The target is a helix-turn-helix DNA binding domain protein from Montyvirus.

Target sequence: MSEQTTQEEIYQELARLRTAATEVRKLYSKVIDLRDASERLRVYPEINDNDWLRITTGAAYAHLDNGRKLLRDLYEELDNKVKELRP

Starting sequence of the 92-residue minibinder: MEELRELAEELAENKSEEEFPEYASKILEQMEIILFDKIRNSSSEKLDTYIDAYAKYVDLLEFIVEGPDPDEFKEKLIEVVEDFFELEEEED

Co-folded model of the target and the binder:
């Protein structure tokens, strides 16, 4: 019973980690695309001459780039945890 | 969380369009700090919850990239912040 319960817990943990890694990879791709889109917007006068759009677009770029770094590090961590539990 | 709550309350009560971009920028920064901390320190059982919360934050940033009018963005920002606080209350 105890050993079977431990195996079930390991299997459930692997499933959670793999699901999270898949979702992180999807977000990573989306974040990269949005960051690049936000960077392209800053060349337009309609954005740069409007304080609202200039400030929020600049913030969006910065936060998306931070998210890119977080999601990459998170994916690597999840991948390592999966490897540690499998072998 | 105290600073985010204070910023959100000020935004909800304060209607100045001239100040809104600064409040929005500060709220976005505080949400990022909190979400990153939650993701880095969460158990595997809670991680999906915080990834989903972060996905909603990314949707908010996407809304900015699509060029919303300020009133629409303000409403969306308040909604996302309120959903985040409800998530924190359910953690216990």
């Amino acid at each position: 019973m105890s050993e079977q319960t431990t195996q079930e817990e390991i299997y459930q943990e692997l499933a959670r980690l793999r699901t999270a890694a898949t979702e992180v990879r999807k977000l990573y791709s989306k974040v990269i695309d949005l960051r690049d889109a936000s960077e392209r917007l800053r060349v337009y006068p309609e954005i740069n001459d409007n304080d609202w759009l200039r400030i929020t677009t600049g913030a969006a770029y910065a936060h998306l780039d931070n998210g890119r770094k977080l999601l990459r590090d998170l994916y690597e961590e999840l991948d390592n945890k999966v490897k540690e539990l499998r072998p | 969380m105290e600073e985010l709550r204070e910023l959100a309350e000020e935004l909800a009560e304060n209607k100045s369009e001239e100040e809104f971009p600064e409040y929005a920028s500060k709220i976005l920064e505080q949400m990022e700090i909190i979400l990153f901390d939650k993701i880095r320190n969460s158990s595997s059982e809670k991680l999906d919850t915080y990834i989903d919360a972060y996905a909603k934050y990314v949707d908010l940033l996407e809304f900015i990239v699509e060029g919303p009018d300020p009133d629409e963005f303000k409403e969306k920002l308040i909604e996302v912040v309120e959903d985040f606080f409800e998530l924190e209350e359910e953690e216990d």

All structures here are computed rather than measured, as is each verdict on whether a change strengthens, weakens or preserves binding.

Provided P21L, E29D, S42A and G67Q are present, the binder's hold on the target is predicted to tighten. In helix 2, L21 keeps proline's contact with target W52 but not with I55, while D29 hydrogen-bonds to target H63, which the longer glutamate only grazed. In the loops, Q67 gains a contact with target I47 and A42 stays clear of the interface. Binder Y57 also gains a hydrogen bond to target H63. No replacement can take sole credit, and together they form the parent sequence for the next design.

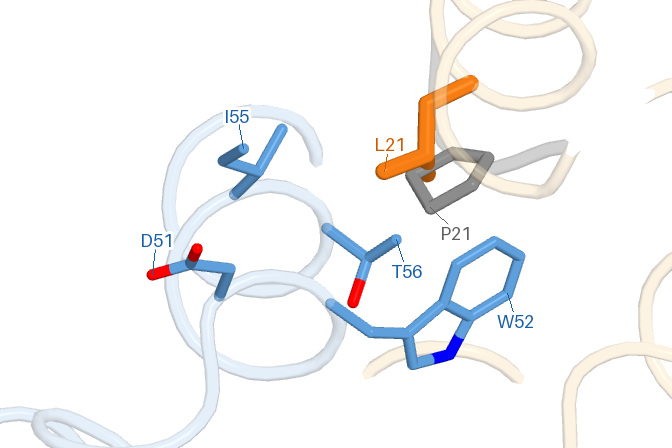
P21L near target W52, I55 and T56, with the old side chain gray, the new one orange and target residues blue. These views use one predicted model apiece and draw its polar contacts as dashes; the discussion ignores those that don't recur across predictions.

For the E45P, L47I, E62M and Q67P variant, the modelled interface binds worse than the parent's. P45 largely withdraws from target R16, I47 from target A20 and L78, and P67 from target I47. In helix 3, M62 still lies against target L34 but, being uncharged, cannot keep glutamate's salt bridge to K30. These losses probably add up.

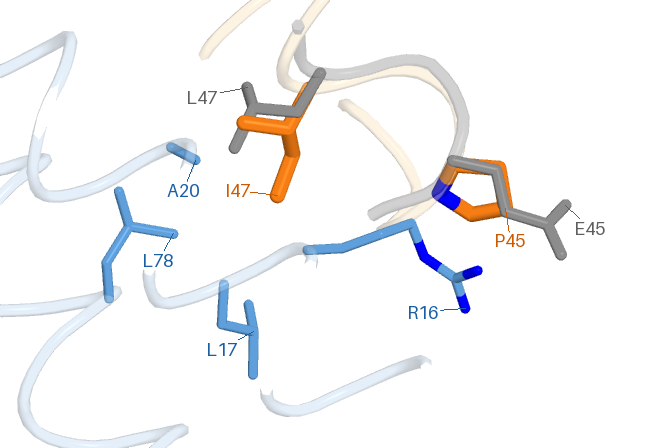
L47I and E45P beside target R16, A20 and L78.

According to the prediction, the L28P, F36A and E62Q variant binds the target less well than the parent sequence. P28 still touches target H63, though proline may strain helix 2. The small A36 keeps target L70 but loses N66, and Q62 trades the salt bridge to target K30 for a hydrogen bond, usually a weaker attraction.

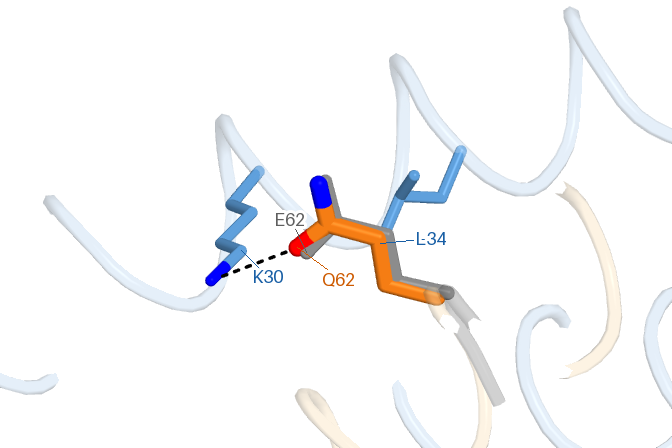
E62Q beside target K30 and L34.

Under D29N, E32Q, I39K and L47M, computed binding is far worse. The acidic D29 and E32 both hydrogen-bond to target H63, and E32 also to N66; their amide counterparts only brush these residues. This suggests that the site prefers carboxylates. K39 gains a salt bridge to target E77 and M47 shifts from target A20 toward L74, without rescuing the design.

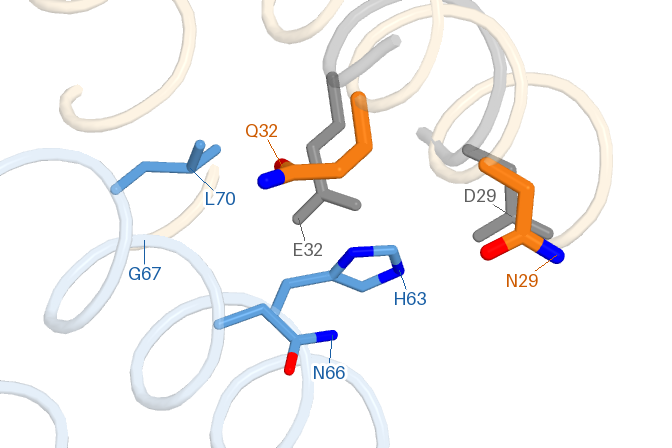
E32Q and D29N near target H63, N66 and L70.

Should the binder carry L28F, E32V and D48S, its affinity is expected to fall. F28 meets target H63 as leucine did, but valine cannot make E32's hydrogen bonds, and D29 loses its own. In helix 3, S48 gains a hydrogen bond to target E23, while binder D52 comes close to that same negative charge.

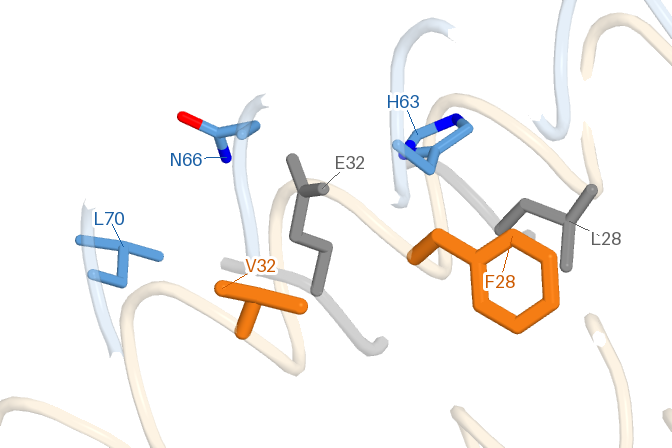
E32V and L28F near target H63, N66 and L70.

With L21V, L28K, E32R and P70G in place, the predicted hold loosens greatly. The complex has no reliable pose, so the new contacts are unknown. Plausibly, the smaller V21 and G70 cover target W52 less well, while the positive K28 and R32 suit target H63 poorly.

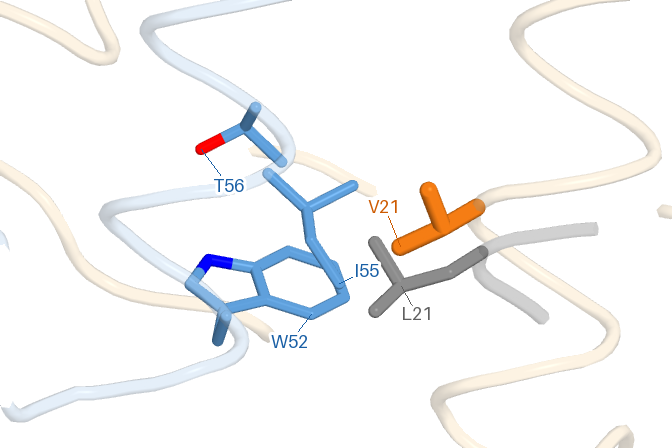
L21V, overlaid on the parent's pose, near target W52, I55 and T56.

For the A12E, F20L and Y57F variant, the interface is predicted to bind better. Position 12, in helix 1, stays away from the target, and L20 rests on target W52 as phenylalanine did. Lacking tyrosine's hydroxyl, F57 packs against target H63 instead of hydrogen-bonding to it, so that bond appears dispensable. The contacts do not clearly explain the gain. This design becomes the parent sequence.

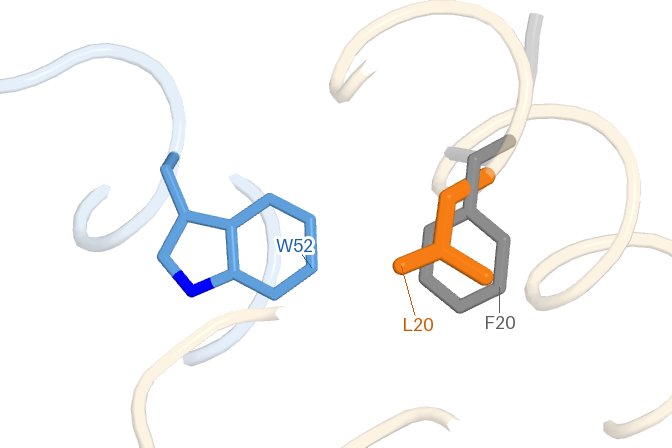
F20L beside target W52.

The prediction has the E32L, F36K, I51L and V65I variant binding far worse than the new parent. L32 forfeits the hydrogen bonds to target H63 and N66, and K36 loses the ring's contact with N66. In helix 3, I51 spans the nonpolar target residues A20, V24 and L74, whereas the differently branched leucine keeps only V24. I65 gains packing against target L34, S38 and A60, apparently too little to compensate.

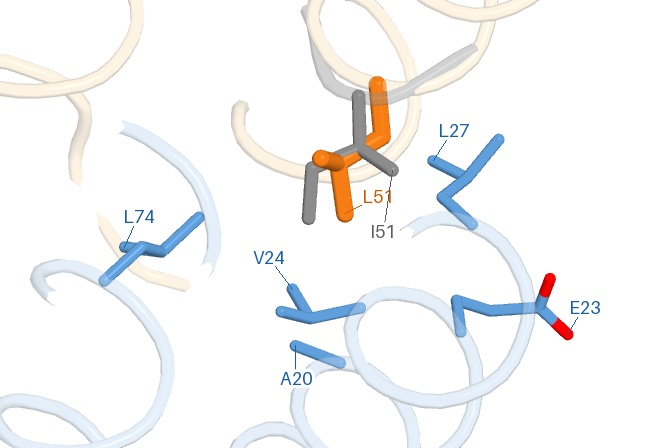
I51L among target A20, V24 and L74.

Under L21Q, E32L, I39L and I51L, modelled binding is much worse. Q21 retains target W52 and I55, and L39 retains target L74. The clearer changes are that L32 again makes no hydrogen bonds and that L51, though still on target A20 and V24, leaves L74 and meets the charged E23.

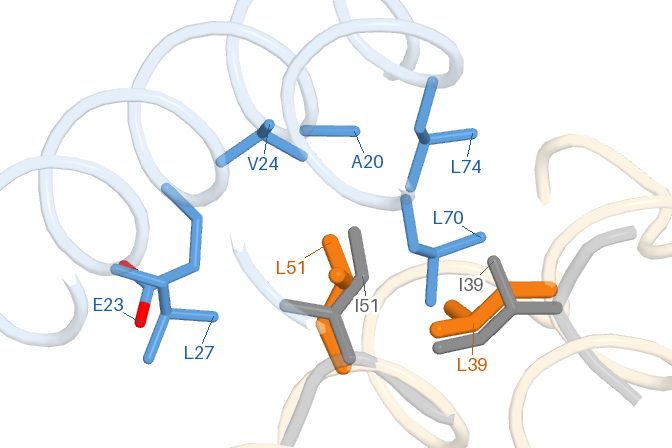
I51L and I39L near target A20, V24, L70 and L74.

Should the binder carry D48Q, D59E and L61N, its predicted affinity drops. Position 48 remains marginal. E59 keeps aspartate's charge but loses the salt bridge to target K30. The polar N61 shifts from target H63 toward A60, and E32's hydrogen bond to H63 disappears too, hinting that L61 supports that pairing.

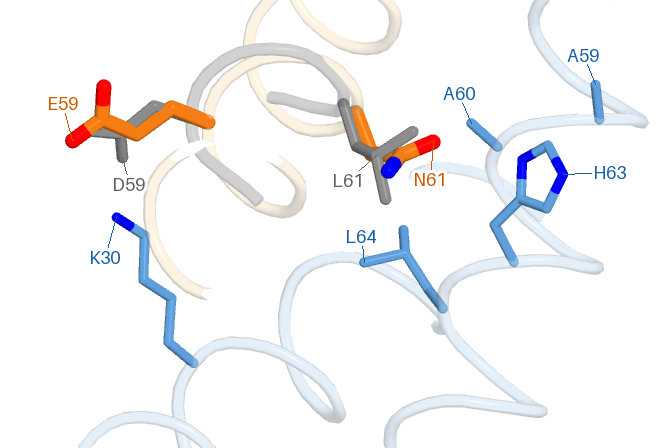
L61N and D59E near target K30, A60, H63 and L64.

Provided S16T, L21Q, E32A and Q67G are present, the binder's grip is expected to loosen. Loop position 16 makes no lasting contact either way, and Q21 again keeps its partners. The likelier costs are A32, which cannot hydrogen-bond to target H63 or N66, and G67, which has no side chain to lay against target I47 and L53.

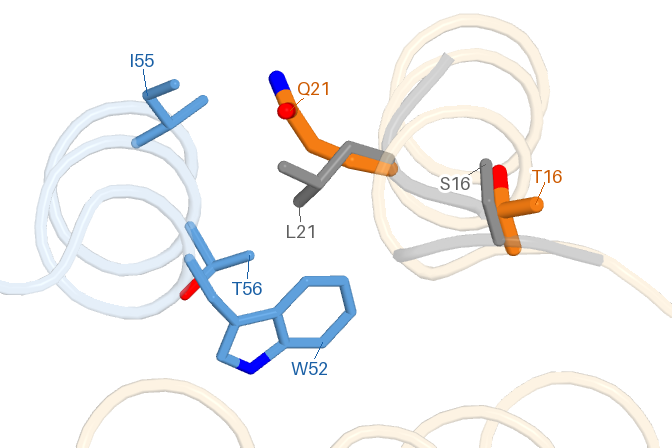
L21Q and S16T, with target W52, I55 and T56.

For the L28N, F57Y, I64T and P70F variant, the computed interface binds far worse. N28 still touches target H63, Y57 restores its hydrogen bond there, and F70, in helix 4, stays on target W52. T64 keeps target T56 but loses A60. Such modest changes do not explain so large a drop, though polar side chains at 28 and 64 may bury less favorably.

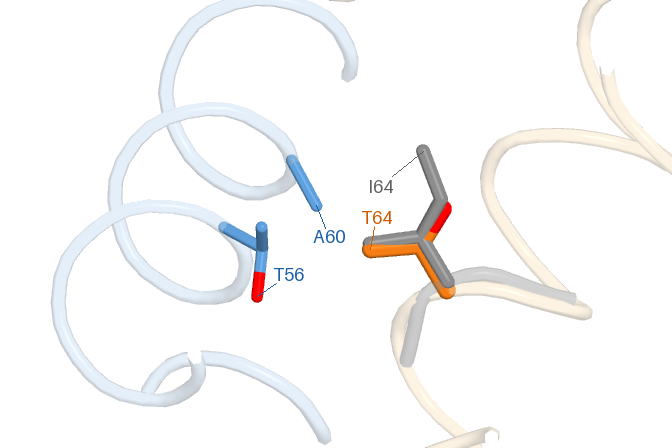
I64T beside target T56 and A60.

According to the prediction, the I51L, L61N and P68A variant binds worse than the parent sequence. Loop position 68 only skims target W52 either way. L51 gains target L27 but leaves A20 and L74, and binder I39 loses L74 as well. N61 once more comes off target H63, again accompanied by the loss of E32's hydrogen bond to it.

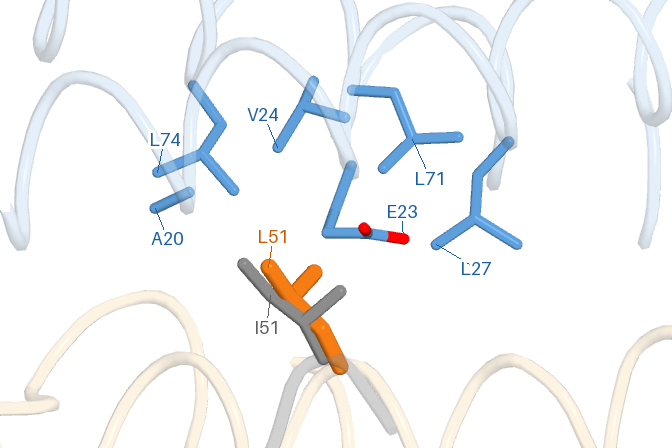
I51L among target A20, V24, L27 and L74.

Under I39V, A55S, D59Q and F73L, predicted binding is about the same, and the parent sequence is kept. V39 holds target L74 and adds L70, S55 stays on target L27, and L73 stays on target W52. Q59 gives up its salt bridge to target K30, which may be tolerable because binder E62 also pairs with that lysine.

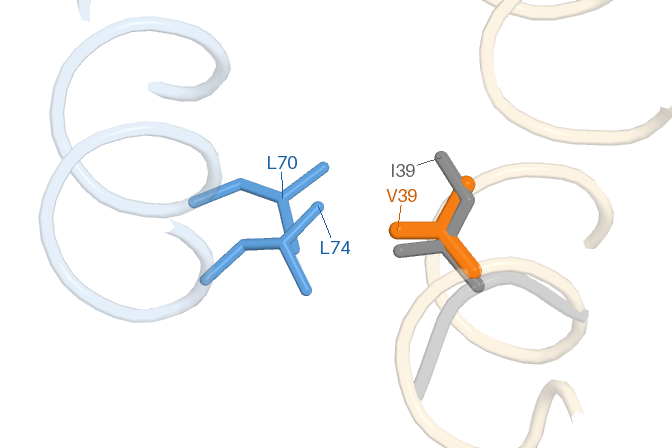
I39V beside target L70 and L74.

Should the binder carry E32L, L47I, L61F and V65L, its affinity is expected to decline. F61 adds target A60, and L65 settles against target L34, A37, S38 and L41, which valine scarcely reached. However, I47 loses target L78 and L32 shifts to target L70 without hydrogen bonds. The extra packing seems not to offset these losses.

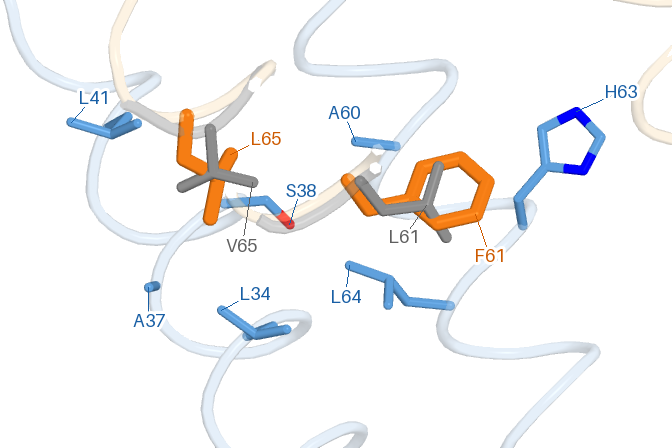
V65L and L61F near target L34, S38, L41, A60 and L64.

With E9A, S25L, K38R and D48Q present, the modelled hold tightens. Positions 9 and 38 stay off the interface. Q48 only grazes target T19, A20 and E23, though it removes a negative charge near that glutamate. In helix 2, L25 reaches target I55 where serine made no stable contact. This nonpolar pairing is a plausible, but not isolated, source of the gain. The design becomes the parent sequence.

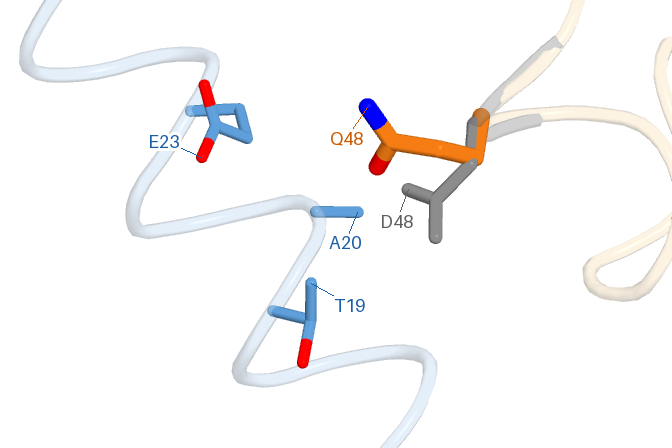
D48Q near target T19, A20 and E23.

For the E17Y, F36I, V58M and V65F variant, the interface is computed to bind much worse. Y17 gains target W52, F65 gains target L34, S38, L41 and L64, and M58 moves from target L27 and K30 toward L34 and L64. I36 loses target N66, and binder L20, L25 and L28 all lose their contacts, suggesting that the added bulk displaces helix 2.

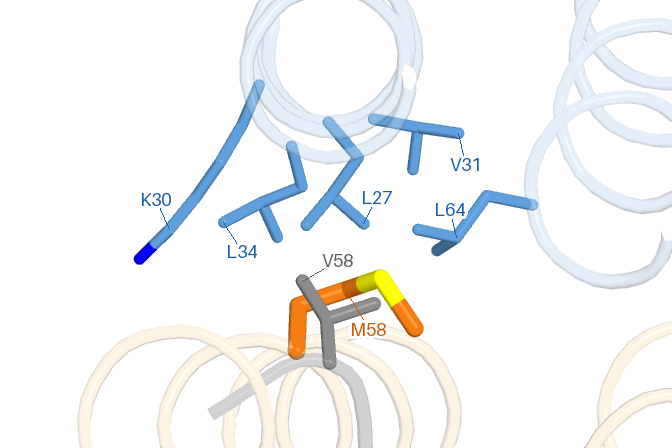
V58M among target L27, K30, V31, L34 and L64.

The L28Q, D29H, E32L and E62M variant is predicted to bind far worse than the parent sequence. Q28 and H29 hardly reach target H63, L32 touches it without hydrogen bonding, and M62 loses the salt bridge to target K30. Binder F57 also leaves H63, so much of the arrangement around that histidine is dismantled.

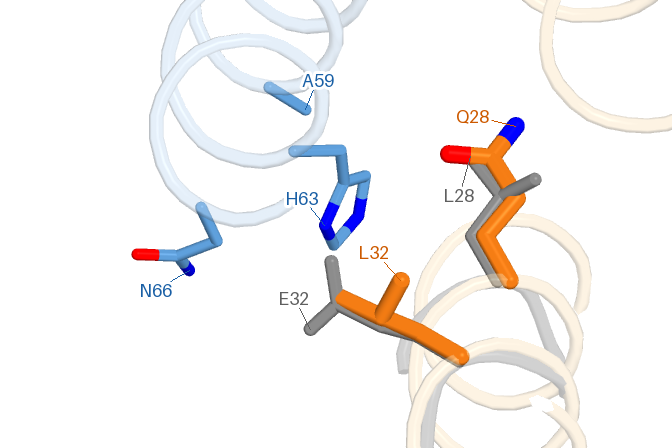
E32L and L28Q near target A59, H63 and N66.

The best design overall combines P21L, E29D, S42A, G67Q, A12E, F20L, Y57F, E9A, S25L, K38R and D48Q. It is predicted to bind far better than the start, with a confidently modelled interface.

Its sequence: MEELRELAAELEENKSEEELLEYALKILDQMEIILFDRIRNASSEKLQTYIDAYAKFVDLLEFIVEQPDPDEFKEKLIEVVEDFFELEEEED

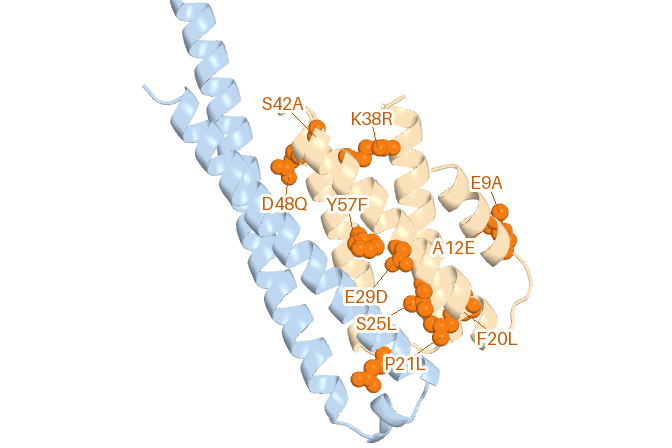
The whole complex, with the target pale blue, the binder pale orange and side chains that differ from the start as orange spheres.

Because replacements always came in groups, the preferences at single positions are inferences. The predictions favor a mostly nonpolar face on binder helices 2 and 3, with acidic residues at a few polar sites. At target H63 and N66, they favor binder D29 and E32 for hydrogen bonds, with L28, F36, F57 and L61 packing around them. At target K30, they favor glutamate at binder position 62, while D59 seems less essential.

Among the nonpolar contacts, they favor binder I51 across target A20, V24 and L74, L47 on target L78, and the compact V58 on target L27 and V31. Binder L20, L21, L25, P70 and F73 cover target W52 and I55, with I64 on target T56 and Q67 on target I47 and L53. Conservative changes at binder positions 39, 55 and 73 appear tolerable.

Above all, the predictions argue against replacing binder E32, since every design that does so fares worse. They also disfavor replacing L28, leucine at 51, asparagine at 61, an uncharged residue at 62, and extra bulk at 58 or 65, even when it adds contacts.